# A minibinder against the helical face of CutA

The binder covered a mostly helical patch on the cation tolerance protein CutA from Verrucomicrobiota. One target helix presented small alanines flanked by glutamates, an arginine and a tyrosine. The end of a neighbouring helix formed one edge of the patch, and a loop carrying an aspartate formed the other. The 88-residue minibinder laid two helices across this surface. All structures and binding outcomes described here were computed from models of the complex, not measured.

Target sequence: MHDTLLIGWTTVDSEAVAQRLASGLVATRLAACVQIDASVQSVYRWEGAVQSASEWRLMVKFSAARSAELLAYIEAQHPYDVPEWVVVRAEQVAPAYLKWALGESE

Starting design: NKEKIRKAKREFKELYREAVFILIELRMEFEDSDEVSKAVSEFASIAYELYSELYSLDDVEEMKKVIKKLKKLLKDIEKYAEEAYENQ

Predicted starting complex, target first:
Amino acid sequence: MHDTLLIGWTTVDSEAVAQRLASGLVATRLAACVQIDASVQSVYRWEGAVQSASEWRLMVKFSAARSAELLAYIEAQHPYDVPEWVVVRAEQVAPAYLKWALGESE
Amino acid sequence: NKEKIRKAKREFKELYREAVFILIELRMEFEDSDEVSKAVSEFASIAYELYSELYSLDDVEEMKKVIKKLKKLLKDIEKYAEEAYENQ
């Protein structure tokens, strides 16, 4: 199976945590790039009630070769008991960008 | 009962973090080694399977069995890392 680009999303409740996770993912070479979105509104059920909160969303671009490690990293470092981690496979990636993301992100 | 479940999950997560920390350091130290990179990926996959198993359970005694498996995995990871560093 050829290596491919994956995109994963998670959310946290503070900018400081978002920055820490994003920096760690790149510094450990688990992710090629992490983008942080501020002011996303999350609506969810928690302890029997519908809740809403402002969160920071991380969009993580990474090689499928790092998938097992990255998942383990998220589960280990994320502050939530039940962290969001949802991954999709890129359908198309510009060739130069893909080369950069998969092998040249160092 | 809920408190025992929370305690088991906390213990598991502490061991899990320790295992993952060792794996990340190992990959970064031996980044030019395909052998180490593959071993790290295999260990990480096993750790995640244990994580998934633990969080699918609501029985403390079954959770204790999964924690025991993680302790074994951590010892295996530590032994592998020790040998890798000694051969450097």

Each step was made on the working design, the best obtained up to that point, and compared with it.

## The two binder helices

Step 1, I24V+Y51R, gave a much higher predicted affinity. Binder Ile24 had rested against target Thr28 and Tyr73, and the smaller valine kept Thr28 while reaching Glu69 instead. Binder Tyr51 had hydrogen-bonded to target Glu75, whereas arginine formed a salt bridge there and also bonded to the backbone of Asp81. A long, positive side chain plausibly suited this acidic edge, although the valine may have contributed too. Both replacements entered the working design.

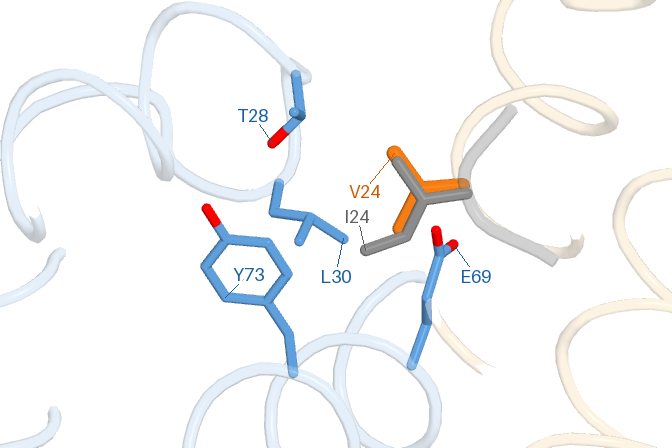
The I24V replacement beside target Thr28, Leu30, Glu69 and Tyr73, with the old side chain in gray, the new one in orange and target residues in blue. Each close-up shows one of several predicted models, with close polar atoms joined by dashes; the text follows the consensus of the predictions, so the two can differ.

Step 2, R27E+Y55F, was strongly disfavored by the calculation. Binder Arg27 had hydrogen-bonded to the backbone of target Thr28 and paired with Glu69, while lying against the similarly charged Arg66. Binder Tyr55 had hydrogen-bonded to target Asp81. The variant could not be placed reliably, so its contacts were unknown, but glutamate reversed the charge facing Glu69 and phenylalanine lacked tyrosine's hydroxyl.

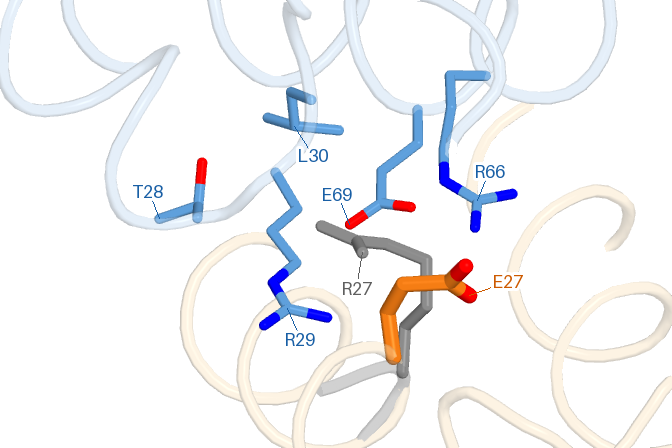
R27E, superimposed on the earlier design's pose, near target Thr28, Arg66 and Glu69.

In step 3, R17K+L23D, predicted affinity fell steeply. Binder Arg17 had lain against target Ala76 and bonded to its backbone, while binder Leu23 only skimmed Glu69. No dependable complex emerged. Lysine may have reproduced that bond poorly, or aspartate, a weak helix former, may have been unwelcome near an acidic partner.

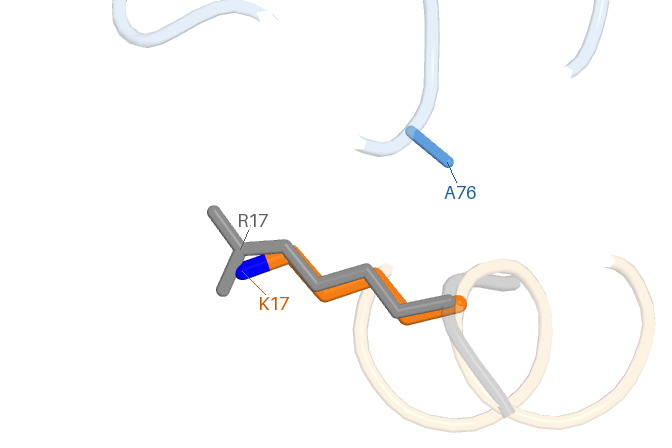
R17K beside target Ala76.

Step 4 brought V20T+R27K, and the predicted effect was strongly negative. Binder Val20 had nestled among target Ala72, Tyr73 and Ala76, and threonine would bring a hydroxyl into that largely nonpolar spot. Lysine kept the charge of binder Arg27 but not its flat guanidinium group. With the binding arrangement again uncertain, the two effects could not be separated.

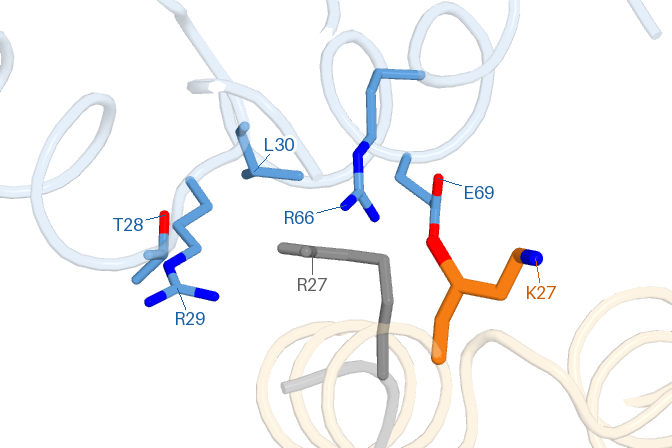
R27K near target Thr28, Arg29, Arg66 and Glu69.

## The rim and the Glu75 side

Step 5, M28L+S45E, was favored by the calculation. Binder Leu28 lay against target Thr28 and Arg29 as methionine had, and binder Glu45 only grazed target Ala68, like the serine before it. Nearby, binder Tyr16 gained a hydrogen bond to target Glu75, and binder Tyr48 traded contact with Glu75 for Ala68. The replaced residues' own contacts did not explain the gain, though glutamate may have steadied its helix. Both replacements were retained.

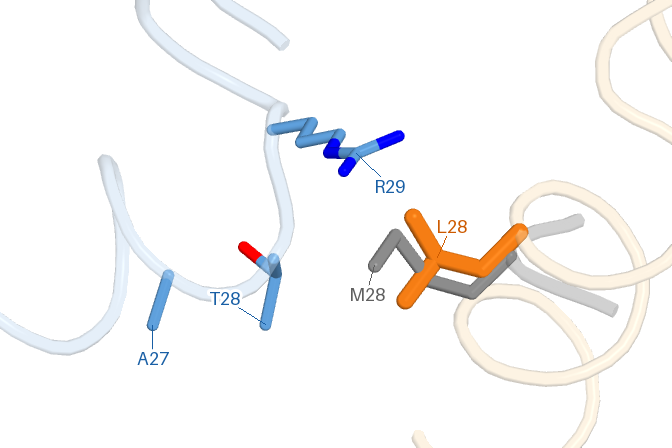
M28L next to target Ala27, Thr28 and Arg29.

With E45K+R51N in step 6, predicted affinity was lower. Binder position 45 stayed at the margin, near target Ala68. Binder Asn51 hydrogen-bonded to target Glu75 but lost arginine's salt bridge and its bond to the Asp81 backbone, and binder Tyr55 drew away from Asp81. A short, neutral residue probably served this edge less well, though the charge reversal at 45 could also have mattered.

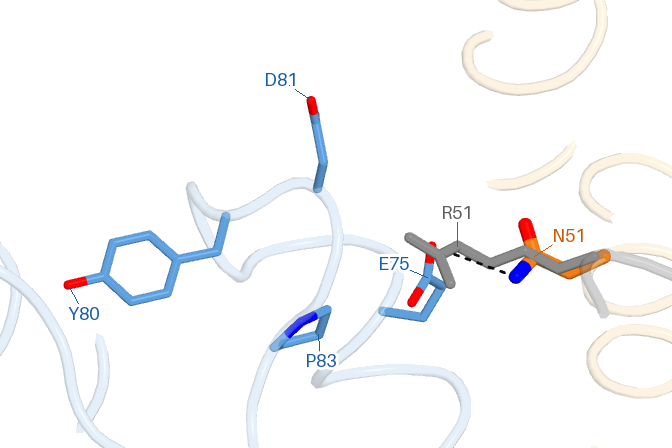
R51N among target Glu75, Tyr80, Asp81 and Pro83.

Step 7, L23V+S37W+E45Q, had a large negative predicted effect. Binder Ser37 had hydrogen-bonded to target Arg66, while binder Leu23 and Glu45 had only brushed the target. The model gave no trustworthy placement for the variant. Crowding by tryptophan in the space of a serine was one plausible cause, but it was not tested alone.

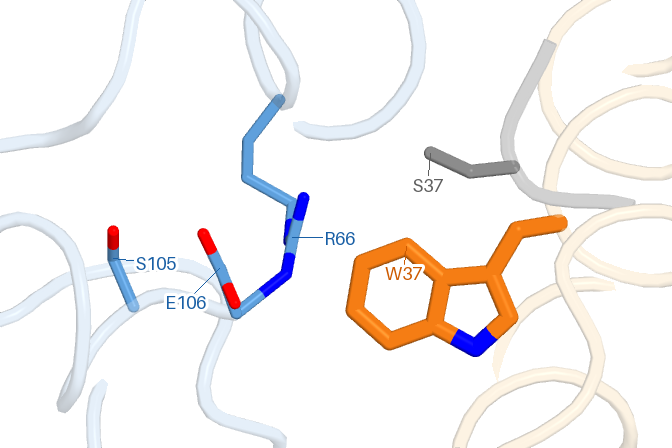
S37W near target Arg66, Ser105 and Glu106.

Step 8 combined Y16L+R17Q+Y48S, and predicted affinity was higher. Binder Leu16 stayed against target Glu75 and Ala76, giving up tyrosine's contact with Ala72 and its bond to Glu75. Binder Gln17 preserved arginine's bond to the Ala76 backbone. Binder Ser48 let go of target Ala68, kept Leu71 and hydrogen-bonded to Glu75, while binder Arg51 lost its salt bridge to that glutamate. Removing the bulky rings may have let the helices sit more comfortably. All three replacements were carried forward.

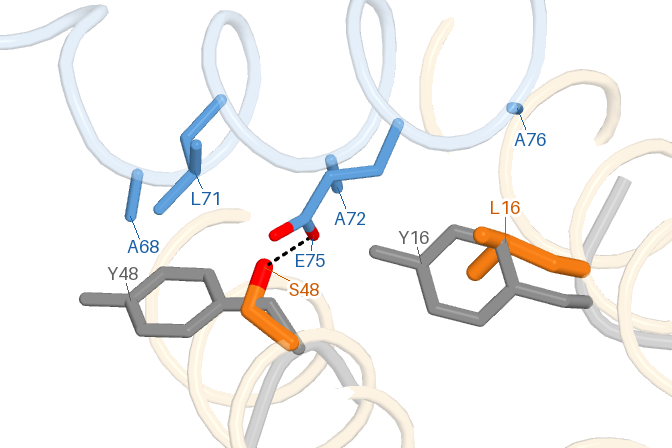
Y16L and Y48S facing target Ala68, Leu71, Ala72, Glu75 and Ala76.

## Along the first binder helix

Step 9, K9R+L23M, left predicted affinity essentially unchanged. At binder position 9, arginine made the same salt bridge to target Asp81 as lysine, and binder Met23 was as peripheral to target Glu69 as leucine had been. Like chemistry gave like contacts, and the working design stayed as it was.

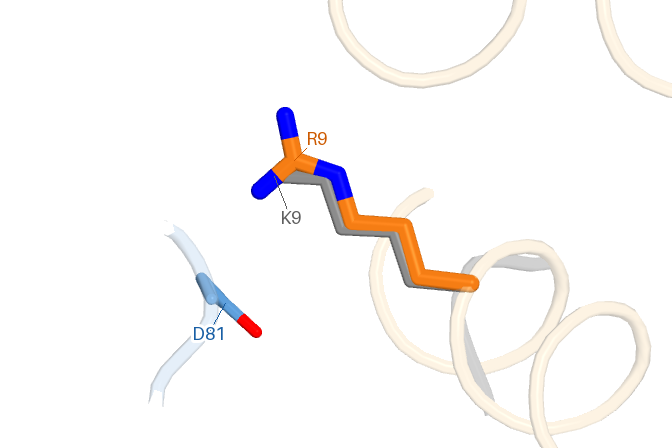
K9R beside target Asp81.

The calculation disfavored step 10, Q17M+L28P+E31D. Binder Met17 still touched target Ala76, but without glutamine's hydrogen bond. Proline, which tends to disrupt helices, lost binder Leu28's contacts with target Thr28 and Arg29, and the shorter Asp31 lost the salt bridge from binder Glu31 to Arg29. Binder Arg27 also released the Thr28 backbone. New contacts elsewhere, including binder Phe21 against target Tyr73, apparently did not compensate.

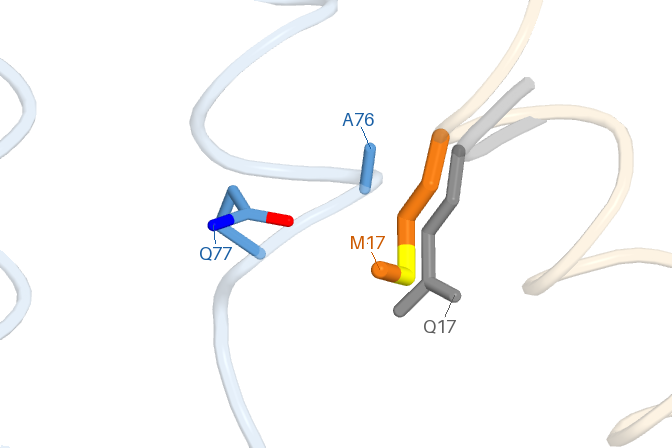
Q17M beside target Ala76 and Gln77.

For step 11, K13S+V20Y, predicted affinity was far lower. Binder Lys13 had bonded to the backbone of target His78, whereas serine made no lasting contact. Binder Tyr20 lay against target Leu30 and Tyr73, leaving valine's seat on Ala72 and Ala76. The ring was probably too large for that seat, although the lost lysine bond could also account for the drop.

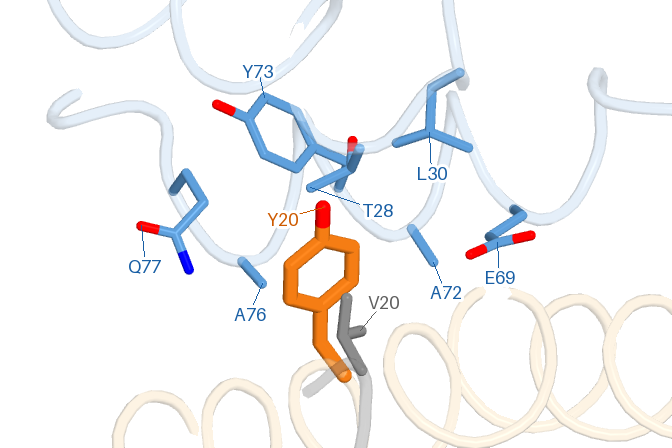
V20Y among target Leu30, Ala72, Tyr73 and Ala76.

Step 12, R27L+E31A, was about neutral in the calculation. Binder Leu27 kept arginine's contacts with target Arg66 and Glu69, shedding the salt bridge and backbone bond along with the like-charge clash. Binder Ala31 lost the salt bridge to target Arg29. Meanwhile binder Ser41 gained hydrogen bonding to target Glu69, and binder Val24 reached Leu30. Those gains may have offset the losses, and neither salt bridge appeared indispensable. The pair was not adopted.

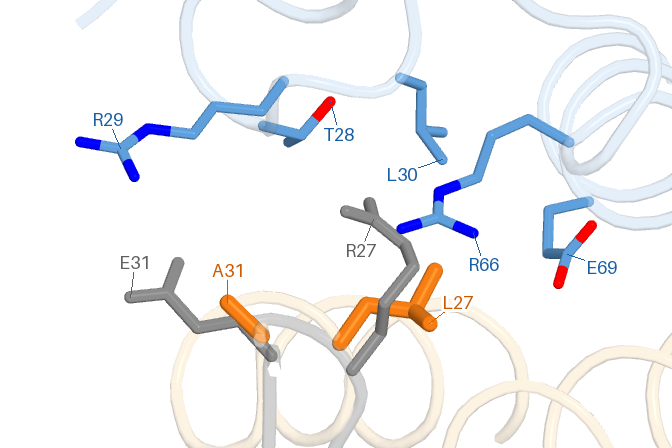
R27L and E31A near target Thr28, Arg29, Arg66 and Glu69.

## Around Glu69 and its neighbours

Q17Y+V40R, in step 13, was heavily disfavored by the calculation. Binder Tyr17 touched target Gln77, abandoning glutamine's contact and backbone bond with Ala76. Binder Arg40 added a salt bridge to valine's contact with target Glu69, but binder Arg27 no longer lay snugly against that glutamate. The added charge pair did not carry the variant, perhaps because it crowded a neighbour or because the Ala76 bond mattered more.

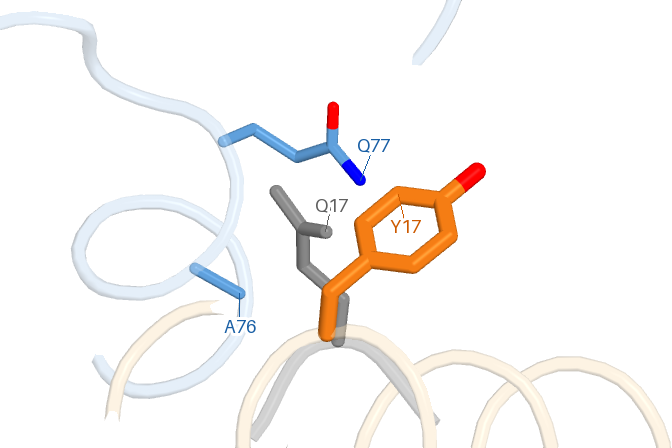
Q17Y beside target Ala76 and Gln77.

In step 14, K13L+R27T, the predicted effect was sharply negative. Binder Leu13 touched target Ala76 but could not supply lysine's bond to the His78 backbone. Binder Thr27 touched target Arg66 and hydrogen-bonded to Glu69, losing the salt bridge and the bond to Thr28. As in step 11, the drop accompanied loss of the His78 bond, again alongside another replacement.

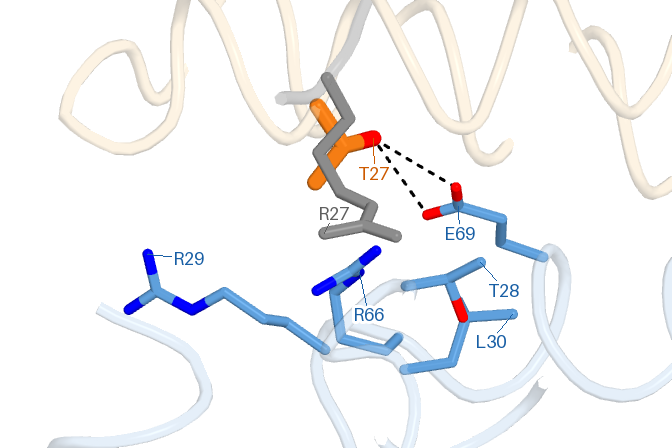
R27T near target Thr28, Arg66 and Glu69.

Step 15, V40I+S41D, made no appreciable difference to predicted affinity. Binder Ile40 met target Glu69 as valine had, and binder Asp41 settled against target Ala68, which serine had scarcely reached. Some contacts slipped elsewhere, including binder Ala44 with target Glu69. This stretch seemed to tolerate modest changes, and the working design was kept.

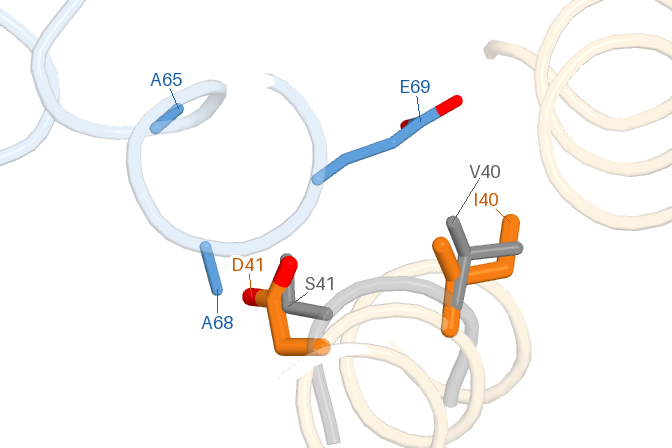
S41D and V40I facing target Ala65, Ala68 and Glu69.

Step 16, K9I+L28A+E45D, lowered predicted affinity greatly. Binder Ile9 lost the salt bridge to target Asp81, and binder Ala28 no longer reached target Thr28 or Arg29. Binder Asp45 remained marginal, like glutamate. The binder had given up contacts at both ends of the patch, which probably explained much of the decline.

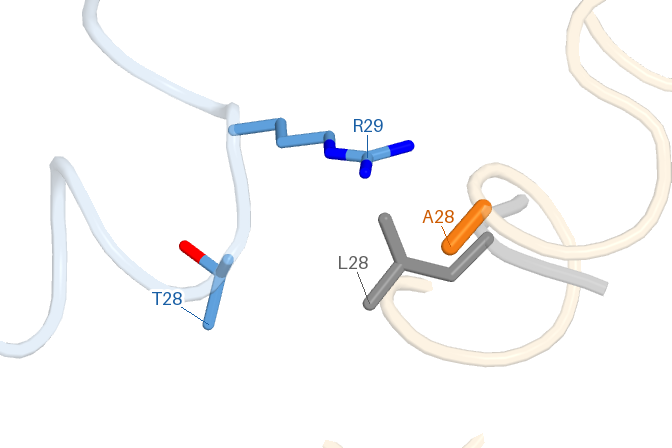
L28A next to target Thr28 and Arg29.

The predicted effect of step 17, R27I+A44V, was also markedly negative. Of arginine's partners, binder Ile27 kept only target Glu69, without the salt bridge. Binder Val44 touched target Ala68 and Glu69 as alanine had, but binder Ser48 lost both Leu71 and Glu75 on the target, even as binder Arg51 regained its salt bridge. Valine may have wedged the helices apart, or branched isoleucine may have fitted less well than leucine had.

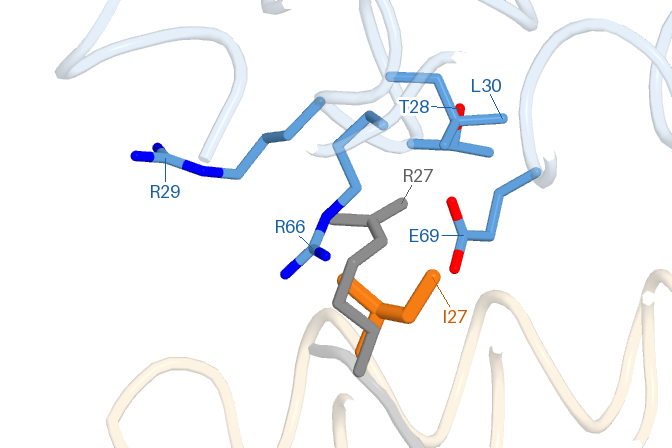
R27I near target Thr28, Arg66 and Glu69.

Step 18, K9I+R27E+R51V, gave a much lower predicted affinity. Binder Glu27 paired with target Arg66 but set its negative charge near Glu69 and lost the Thr28 bond. Binder Ile9 and Val51 both lost their links to target Asp81, although valine still touched Glu75. Binder Lys13 shifted from the target's His78 backbone to that of Tyr80 and Asp81. Stripping positive charge from a binder facing so many acidic groups was a likely cause.

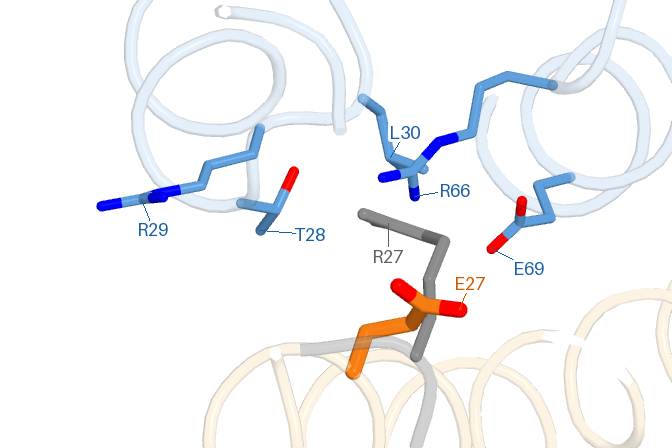
R27E near target Thr28, Arg29, Arg66 and Glu69.

Step 19, R27E+S41N, was disfavored by the calculation. Binder Glu27 lay against target Arg66 and Glu69, without arginine's salt bridge or backbone bond and with like charge close to Glu69. Binder Asn41 gained a bond to the backbone of target Ala65, which serine had only skirted. Every variant carrying Glu27 had fared worse, suggesting that an acid was a poor match here.

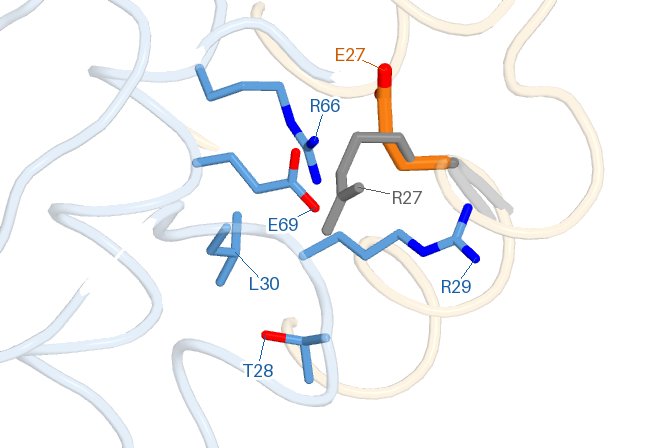
R27E beside target Thr28, Leu30, Arg66 and Glu69.

## What this surface of CutA asks of a binder

The best design overall came from step 8 and carried Y16L+R17Q+I24V+M28L+S45E+Y48S+Y51R. Its interface was modelled with confidence, and its predicted affinity was much higher than that of the starting design.

Final design: NKEKIRKAKREFKELLQEAVFILVELRLEFEDSDEVSKAVSEFAEIASELRSELYSLDDVEEMKKVIKKLKKLLKDIEKYAEEAYENQ

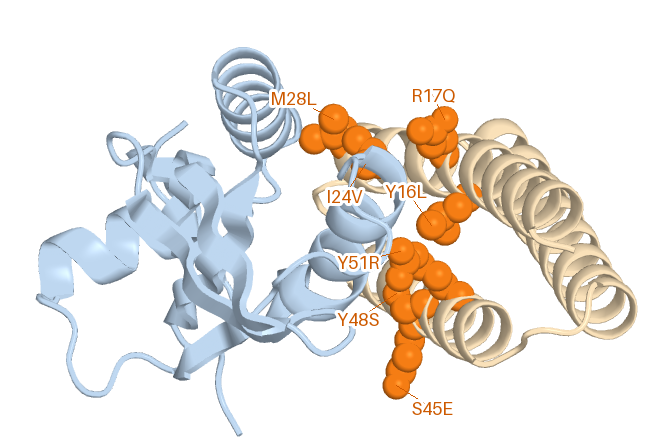
The whole final complex, with the target in pale blue, the binder in pale orange and side chains that differ from the start as orange spheres.

Because replacements always came in groups, the preferences at single positions remain inferences. In the centre, the predictions favored compact binder side chains: Val20 over target Ala72, Tyr73 and Ala76, Ala44 against Ala68 and Glu69, and Val24 by Thr28. Binder Leu28 covered target Thr28 and Arg29, while binder Leu16 and Ser48 were preferred, together with Gln17, to the original tyrosines around target Glu75.

Toward the target's loop, the predictions favored hydrogen-bond donors with enough reach: binder Gln17 to the Ala76 backbone, Lys13 to the His78 backbone and Arg51 to the Asp81 backbone, with lysine or arginine at binder position 9 pairing with Asp81. Between target Arg66 and Glu69, binder position 27 did best with arginine, or with leucine alongside E31A.

The calculations argued against an acid at binder position 27, bulky rings at 17, 20 or 37, proline or alanine at 28, and short or nonpolar residues in place of the basic side chains facing the target's loop.